Designing an antibody Fv against a DUF2922 protein

A glutamate stands out among the largely nonpolar helical residues of this site on the DUF2922 domain-containing protein from Bacillus sp. FJAT-45350.

Target sequence: MSKVLQLVFNTMGGSKRTFNIVNPAEPVDPVAVKAAMDTIVAEDIFNEGIVSIDRARLTERNVDVIELPMA

Starting Fv: VH: EVQLVESGGGLVQPGGSLRLSCAASGFTVSSYAMTWVRQAPGKGLEWIGYIAAGDGNTYYASWAKSRSTISRDTSKNTVYLQMGSLRAEDMAVYYCARTAKYIPTLIIAWGQGTTVTVSS VL: AIRMTQSPSSFSASTGDRVTITCQASESISFFLSWYQQKPGKAPKLLIYYSIILRSGVPSRFSGSGSGTDFTLTISSLQPEDFATYYCAQTPYEPGKEVVFGGGTKVEIK

This is the structural model for those sequences.
Amino acid sequence: MSKVLQLVFNTMGGSKRTFNIVNPAEPVDPVAVKAAMDTIVAEDIFNEGIVSIDRARLTERNVDVIELPMA
Amino acid sequence: EVQLVESGGGLVQPGGSLRLSCAASGFTVSSYAMTWVRQAPGKGLEWIGYIAAGDGNTYYASWAKSRSTISRDTSKNTVYLQMGSLRAEDMAVYYCARTAKYIPTLIIAWGQGTTVTVSS
Amino acid sequence: AIRMTQSPSSFSASTGDRVTITCQASESISFFLSWYQQKPGKAPKLLIYYSIILRSGVPSRFSGSGSGTDFTLTISSLQPEDFATYYCAQTPYEPGKEVVFGGGTKVEIK
């Protein structure tokens, strides 16, 4: 089981830009995440077209393997 | 367009002091945190400290705090490092650097460095 | 103060090799880590910040990963201009916190 911290931004073209941090340190500190996202907007405004923060979310993917009866 | 030029290096005696200058162009030094980093011959990078944007509060690495002073002169767009009680271990290339706009610990632009040699 | 440990300290590689450099923090630094490249006689250059974000102009063969205490810089296909020393650094967001560099990893031509 792994978790992904997604940092999602709005771009000039109207699309989203997402950065994925796999297996983030927990608990996720919302103040630290906000500071990082503010910096990304400030430093990347001319290069990737990032204009504002959209959201941050922590996602988790679970996989249950189904054992098939094989010969 | 962003340029940082360090000067003031040279030969110093043990127990002496250094005063380095960092002339900046392409931006206003008080608008960013300005950082000093050093590198001894054949060794890694060592962060010294910074002077904050705006209010000019200074922050130092624990090893540097007792003998280092970082200051700036906004009229000359220049940042300074003074360090006293010099030892052989202080022989290094000293870099001036500008940080990201809102994070004083993320170093974006580096000068070319100035060399300080400590004689024995 | 936090310690940053890089591995290996040096190694030899050939053009085209996949190169992996690791950095370990003595306590969790979340994703607040940057990578710098330094060529002999030159100042360092920022490659990656916040563990995974490539600075504008950095070739896509460079990538970063990790969070917490364990971080990796990867060069997918080493080029002649990539022979250099690489440093990781803690980049805390809090005012007054120290920046701590790793000891460096020198990548040499085989």

Nothing here has been assayed: all structures and effects on binding are a model's predictions. Numbering is sequential along each chain. Each variant is made from the parent, the best design so far, and its substitutions carry forward only if it becomes the new parent.

1. Problem: Is complex formation favoured or disfavoured by heavy-chain A100I with light-chain I52T? Solution: Strongly disfavoured, the model predicts. Heavy-chain I100 keeps alanine's contact with target E43 and adds T39. Light-chain I52 lies against target strand residues F19, N20 and I21, whereas threonine only grazes the last two and may be too short.

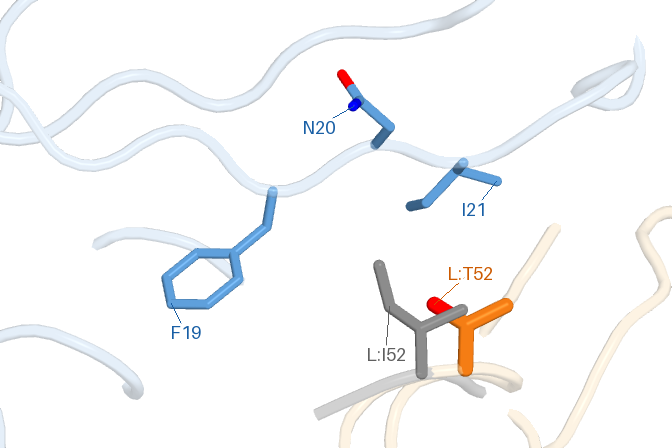
Light-chain I52T beside target F19, N20 and I21, with the old side chain gray, the new one orange and target residues blue. Here and below, any dashes link polar atoms that lie close in one sampled model; a bond that most other predictions lack is treated as absent in the text.

2. Problem: Comment on whether light-chain Y50F with I52Q favours or disfavours binding. Solution: The pair favours predicted binding, and this variant becomes the parent. Light-chain F50 still rests on target A36, T39 and I40, without tyrosine's hydrogen bond to T39. Light-chain Q52 meets target I21 and V22 and hydrogen-bonds to the V22 backbone, suggesting that a long amide suits this strand. Elsewhere, heavy-chain R98 gains a salt bridge with target E43, and light-chain I53 leaves target I40.

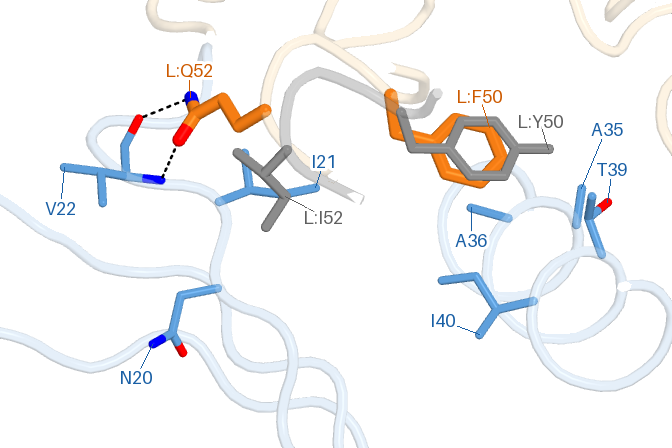
Light-chain Y50F and I52Q with target I21, V22, A36, T39 and I40.

3. Problem: Which direction does affinity move with heavy-chain K101P and L106I plus light-chain Y49H and Y93F? Solution: Nowhere; predicted affinity stays about level. The backbone hydrogen bond at heavy-chain 101 shifts from target E43 to T39. Light-chain F93, lacking a hydroxyl, trades a hydrogen bond to target D29 for contact with V31. The other two positions remain peripheral.

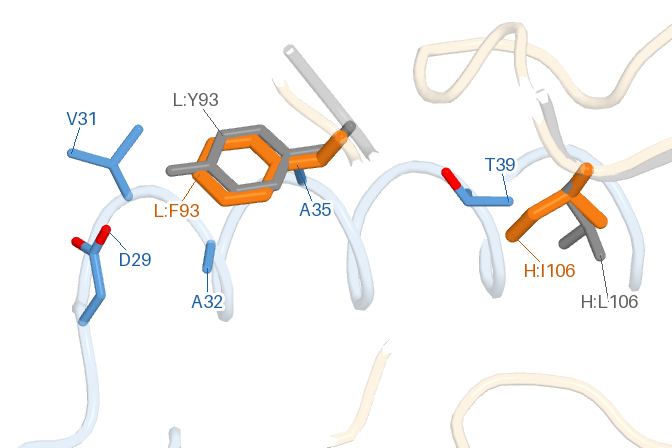
Light-chain Y93F and heavy-chain L106I with target D29, V31, A32, A35 and T39.

4. Problem: Is complex formation favoured or disfavoured by heavy-chain Y32Q and Y102G? Solution: Favoured in the model, making this the new parent. Heavy-chain Q32 hydrogen-bonds to target E43, which tyrosine only brushes, while heavy-chain G102 gives up the ring's contacts with target D38 and A42. Light-chain Y49 also settles against target I40. The new bond or the reduced bulk may help, but neither is tested alone.

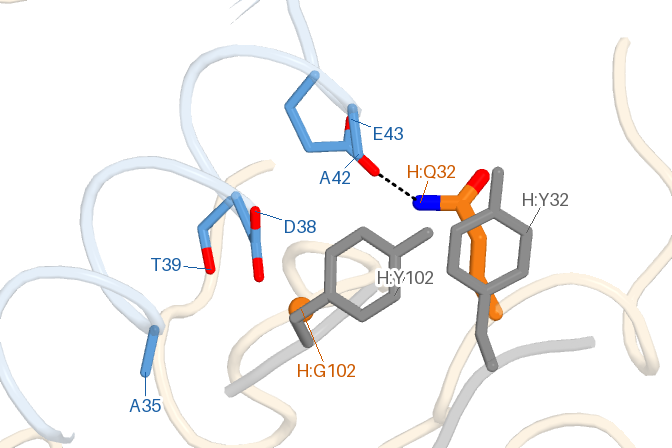
Heavy-chain Y102G and Y32Q with target D38, T39, A42 and E43.

5. Problem: Comment on whether light-chain I53Y with S56H favours or disfavours binding. Solution: The pair strongly disfavours predicted binding. Light-chain Y53 reaches beyond target F19 to I40 and F46, but light-chain H56 loses serine's hydrogen bond to target E48. The heavy-chain Q32 bond to target E43 and the light-chain Y49 contact with target I40 also go. The added aromatic contact apparently cannot compensate.

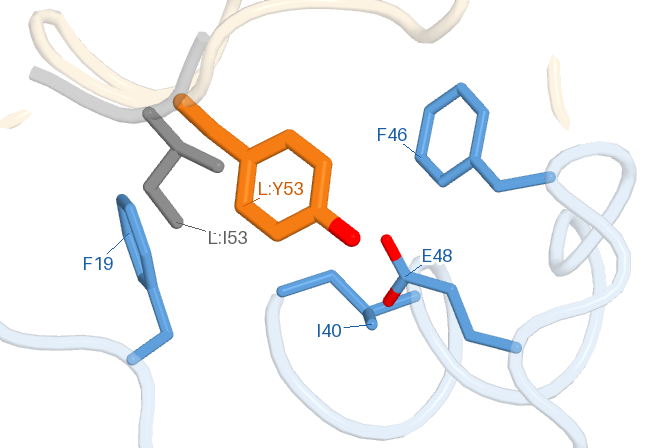
Light-chain I53Y with target F19, I40, F46 and E48.

6. Problem: Which direction does affinity move with light-chain F31Y and R55N? Solution: Sharply downward, as modelled. Light-chain F31 covers target L5, I21, V33 and A36; tyrosine keeps only L5 and I21, perhaps because its hydroxyl fits this nonpolar patch poorly. Light-chain N55 also loses arginine's contact with target F46, so either substitution could be responsible.

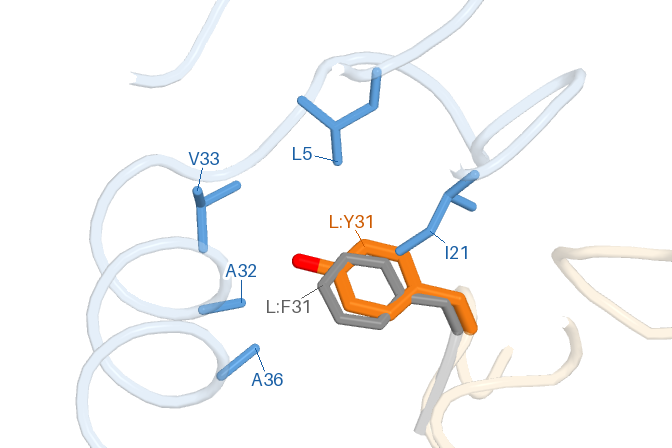
Light-chain F31Y with target L5, I21, V33 and A36.

7. Problem: Is complex formation favoured or disfavoured by heavy-chain T99E with light-chain F31R, F32L and Y93N? Solution: Strongly disfavoured by prediction. The model cannot place this variant reliably, so its contacts are unknown. The parent's light-chain rings cover a nonpolar surface including target L5, I21, A32, A35 and A36, and removing them while adding charge plausibly spoils that fit.

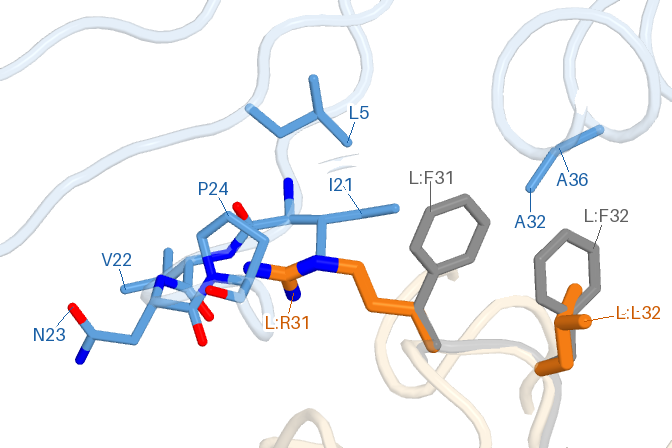
Light-chain F31R and F32L, laid onto the parent's pose, with target L5, I21, A32 and A36.

8. Problem: Comment on whether heavy-chain G102Y and I103W with light-chain F50Y and Q52N favour or disfavour binding. Solution: They are predicted to disfavour it greatly. No dependable binding arrangement emerges. Light-chain N52 may fall short of the target V22 backbone, and the heavy-chain rings may crowd target T39, but both ideas are conjecture.

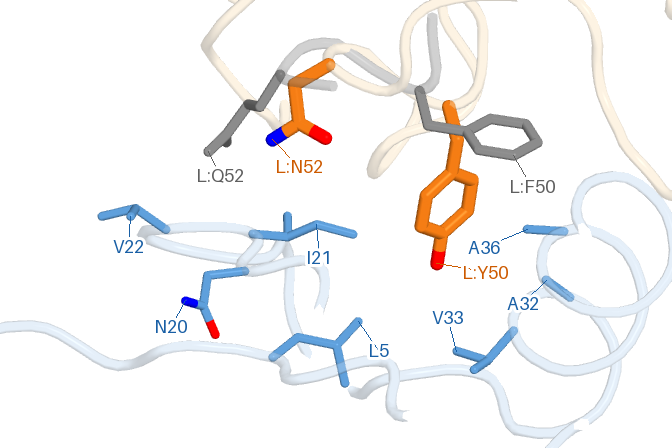
Light-chain F50Y and Q52N with target N20, I21, V22 and A36.

9. Problem: Which direction does affinity move with heavy-chain I103A and I108L? Solution: Nowhere much; computed affinity holds. Heavy-chain A103 still touches target T39, suggesting that bulk is unnecessary there. Heavy-chain L108 presses on target E43 and I45, where isoleucine only skims E43, yet the variant gains no clear advantage.

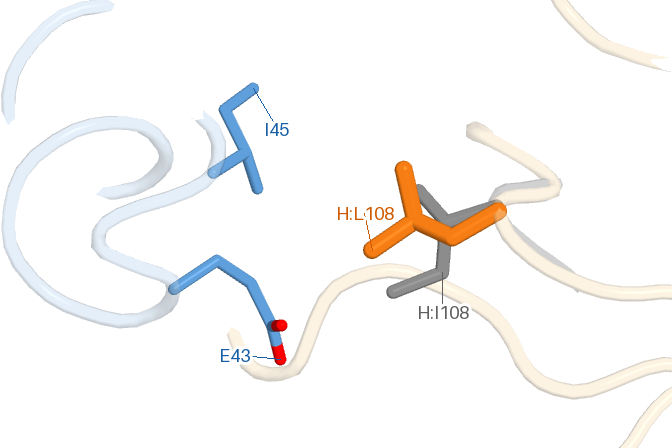
Heavy-chain I108L with target E43 and I45.

10. Problem: Is complex formation favoured or disfavoured by heavy-chain G102D with light-chain Y93W? Solution: Neither; modelled formation is essentially unaffected. Light-chain W93 adds target V31 to its contacts with A32 and A35. Heavy-chain D102 brings a like charge near target D38, and heavy-chain Q32 loses its bond to target E43. Gains and losses may cancel.

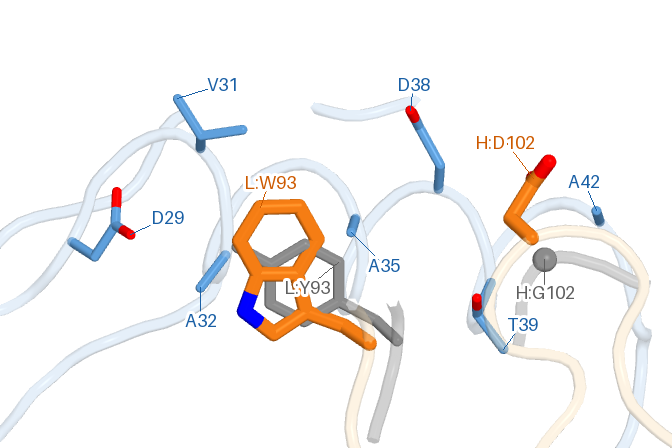
Light-chain Y93W and heavy-chain G102D with target V31, A32, A35 and D38.

11. Problem: Comment on whether heavy-chain K101S with light-chain I53V favours or disfavours binding. Solution: The pair strongly disfavours modelled binding. Heavy-chain S101 leaves target A42 and moves its backbone bond from target E43 to T39, and heavy-chain Q32 also releases E43. Light-chain V53 keeps target F19 and adds I40. The looser hold on target E43 may matter, although each bond is lost in another variant without net cost.

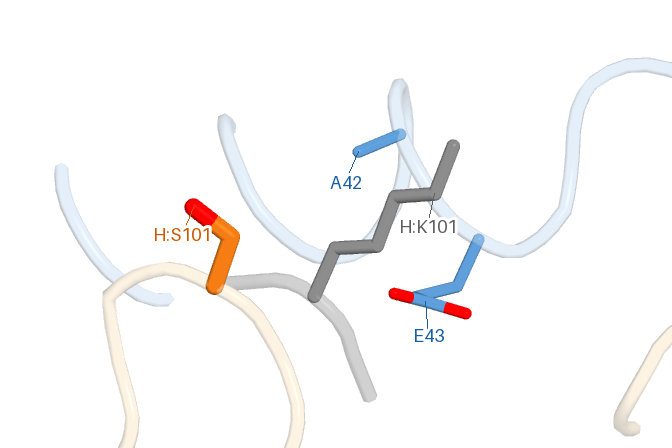
Heavy-chain K101S with target A42 and E43.

12. Problem: Which direction does affinity move with heavy-chain I103F and light-chain F50Y? Solution: It is expected to stay roughly put. Heavy-chain F103 meets target T39 as isoleucine does. Light-chain Y50 keeps target A36 and I40, exchanging contact with T39 for a hydrogen bond to the A36 backbone. Either ring seems to suit this helix face.

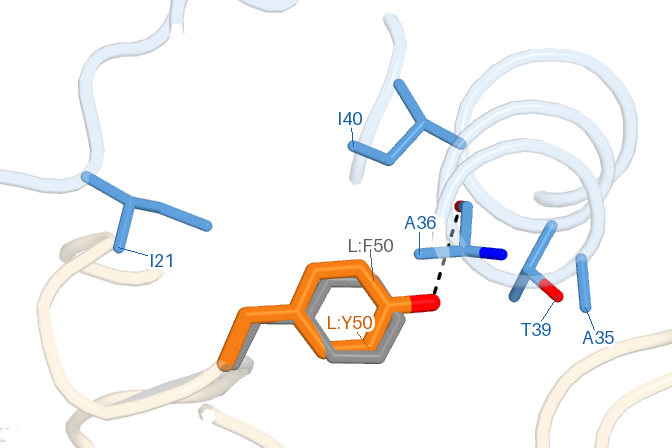
Light-chain F50Y with target A36, T39 and I40.

13. Problem: Is complex formation favoured or disfavoured by heavy-chain I103E with light-chain F31L? Solution: Disfavoured, as computed. Heavy-chain E103 retains contact with target T39, but light-chain L31 scarcely reaches target L5 and A36 and loses I21 and V33. Leucine is probably too small for phenylalanine's patch, though the added charge may contribute.

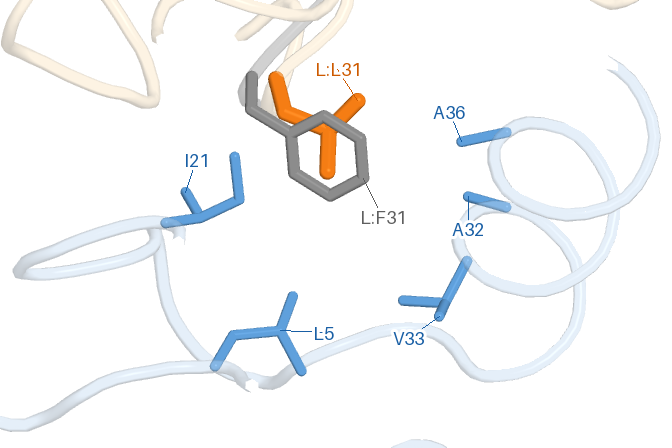
Light-chain F31L with target L5, I21, V33 and A36.

14. Problem: Comment on whether heavy-chain Q32L with I108N favours or disfavours binding. Solution: The pair heavily disfavours predicted binding. Heavy-chain L32 cannot make glutamine's hydrogen bond to target E43, and light-chain Y49 slips off target I40. Heavy-chain N108 forms its own bond to target E43, so merely supplying a donor seems insufficient.

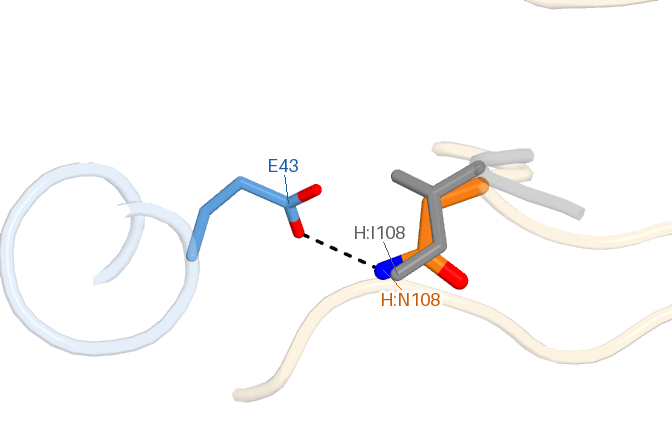
Heavy-chain I108N with target E43.

15. Problem: Which direction does affinity move with heavy-chain I103N and light-chain S30D, T91S and V99P? Solution: Upward in the prediction, and this variant becomes the parent. Heavy-chain N103 eases away from target T39, which gains a hydrogen bond with the heavy-chain G102 backbone. Heavy-chain A100 reaches target F46, while light-chain S67 loses packing against target A25. Light-chain D30 only grazes the target, and light-chain S91 and P99 make no lasting contact. The benefit may be indirect, through loop shape, and cannot be assigned to one substitution.

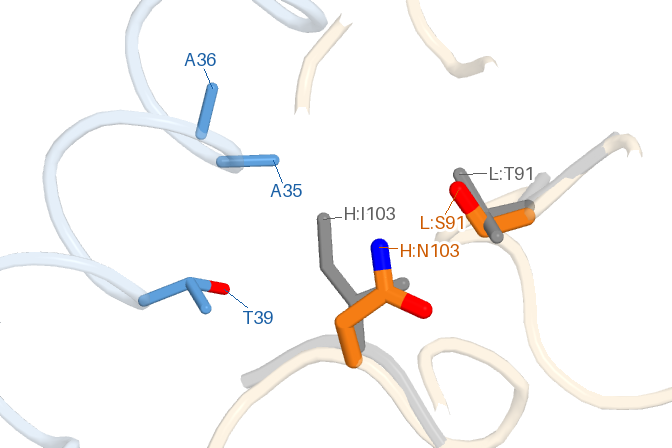
Heavy-chain I103N and light-chain T91S with target A35, A36 and T39.

16. Problem: Is complex formation favoured or disfavoured by heavy-chain A100L with light-chain F32N, Y49K and F50H? Solution: Strongly disfavoured, according to the model. The variant's placement is too uncertain to show contacts. In the parent, these light-chain rings cover target A32, A36, T39, I40 and F46, a mostly nonpolar surface that probably suits polar replacements badly.

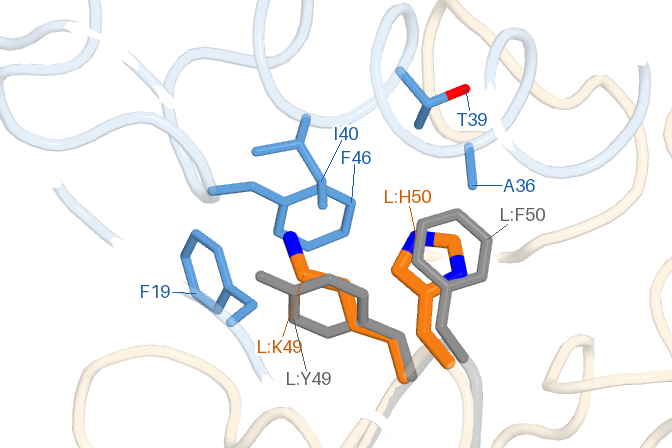
Light-chain F50H and Y49K with target A36, T39, I40 and F46.

17. Problem: Comment on whether heavy-chain T99L with light-chain I53V favours or disfavours binding. Solution: The pair greatly disfavours computed binding. Direct contacts explain little: heavy-chain L99 still skims target E43, and light-chain V53 still meets target F19. However, heavy-chain Q32, A100 and G102 lose their respective interactions with target E43, F46 and T39, and the heavy-chain K101 backbone bonds to T39 instead, suggesting a shifted loop.

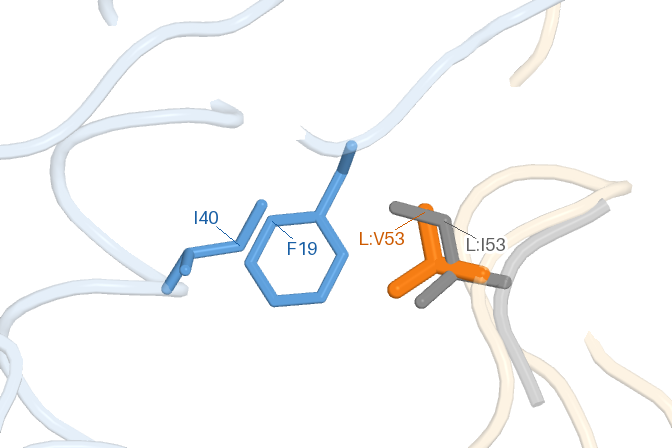
Light-chain I53V with target F19 and I40.

The best design is variant 15, predicted to bind far better than the start. It carries heavy-chain Y32Q, Y102G and I103N with light-chain S30D, Y50F, I52Q, T91S and V99P.

Final Fv: VH: EVQLVESGGGLVQPGGSLRLSCAASGFTVSSQAMTWVRQAPGKGLEWIGYIAAGDGNTYYASWAKSRSTISRDTSKNTVYLQMGSLRAEDMAVYYCARTAKGNPTLIIAWGQGTTVTVSS VL: AIRMTQSPSSFSASTGDRVTITCQASESIDFFLSWYQQKPGKAPKLLIYFSQILRSGVPSRFSGSGSGTDFTLTISSLQPEDFATYYCAQSPYEPGKEPVFGGGTKVEIK

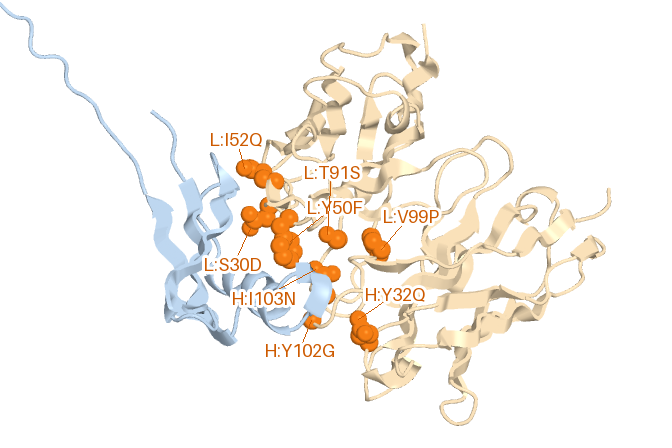
The final complex, with the target pale blue, the binder pale orange and side chains that differ from the start as orange spheres.

What does this target want? Since every variant combines substitutions, preferences at single positions are inferences. The predictions favour light-chain aromatic rings over the nonpolar surface: phenylalanine at 31 against target L5, I21, V33 and A36, and rings at 32, 49, 50 and 93 along the helical residues, with some choice of ring at the last two. They also favour light-chain Q52 for the target V22 backbone, light-chain I53 on target F19, and light-chain S56 bonded to target E48.

Around target E43, the predictions favour polar partners: heavy-chain Q32, R98 and the K101 backbone. Small residues suit heavy-chain 100 and 102, while heavy-chain 103 tolerates variety. The changes to avoid, judging by the variants with weaker predicted binding, are replacing light-chain F31 or I53, shortening light-chain 52, exchanging the light-chain rings for polar or charged side chains, enlarging heavy-chain 99 or 100, and making heavy-chain 32 nonpolar.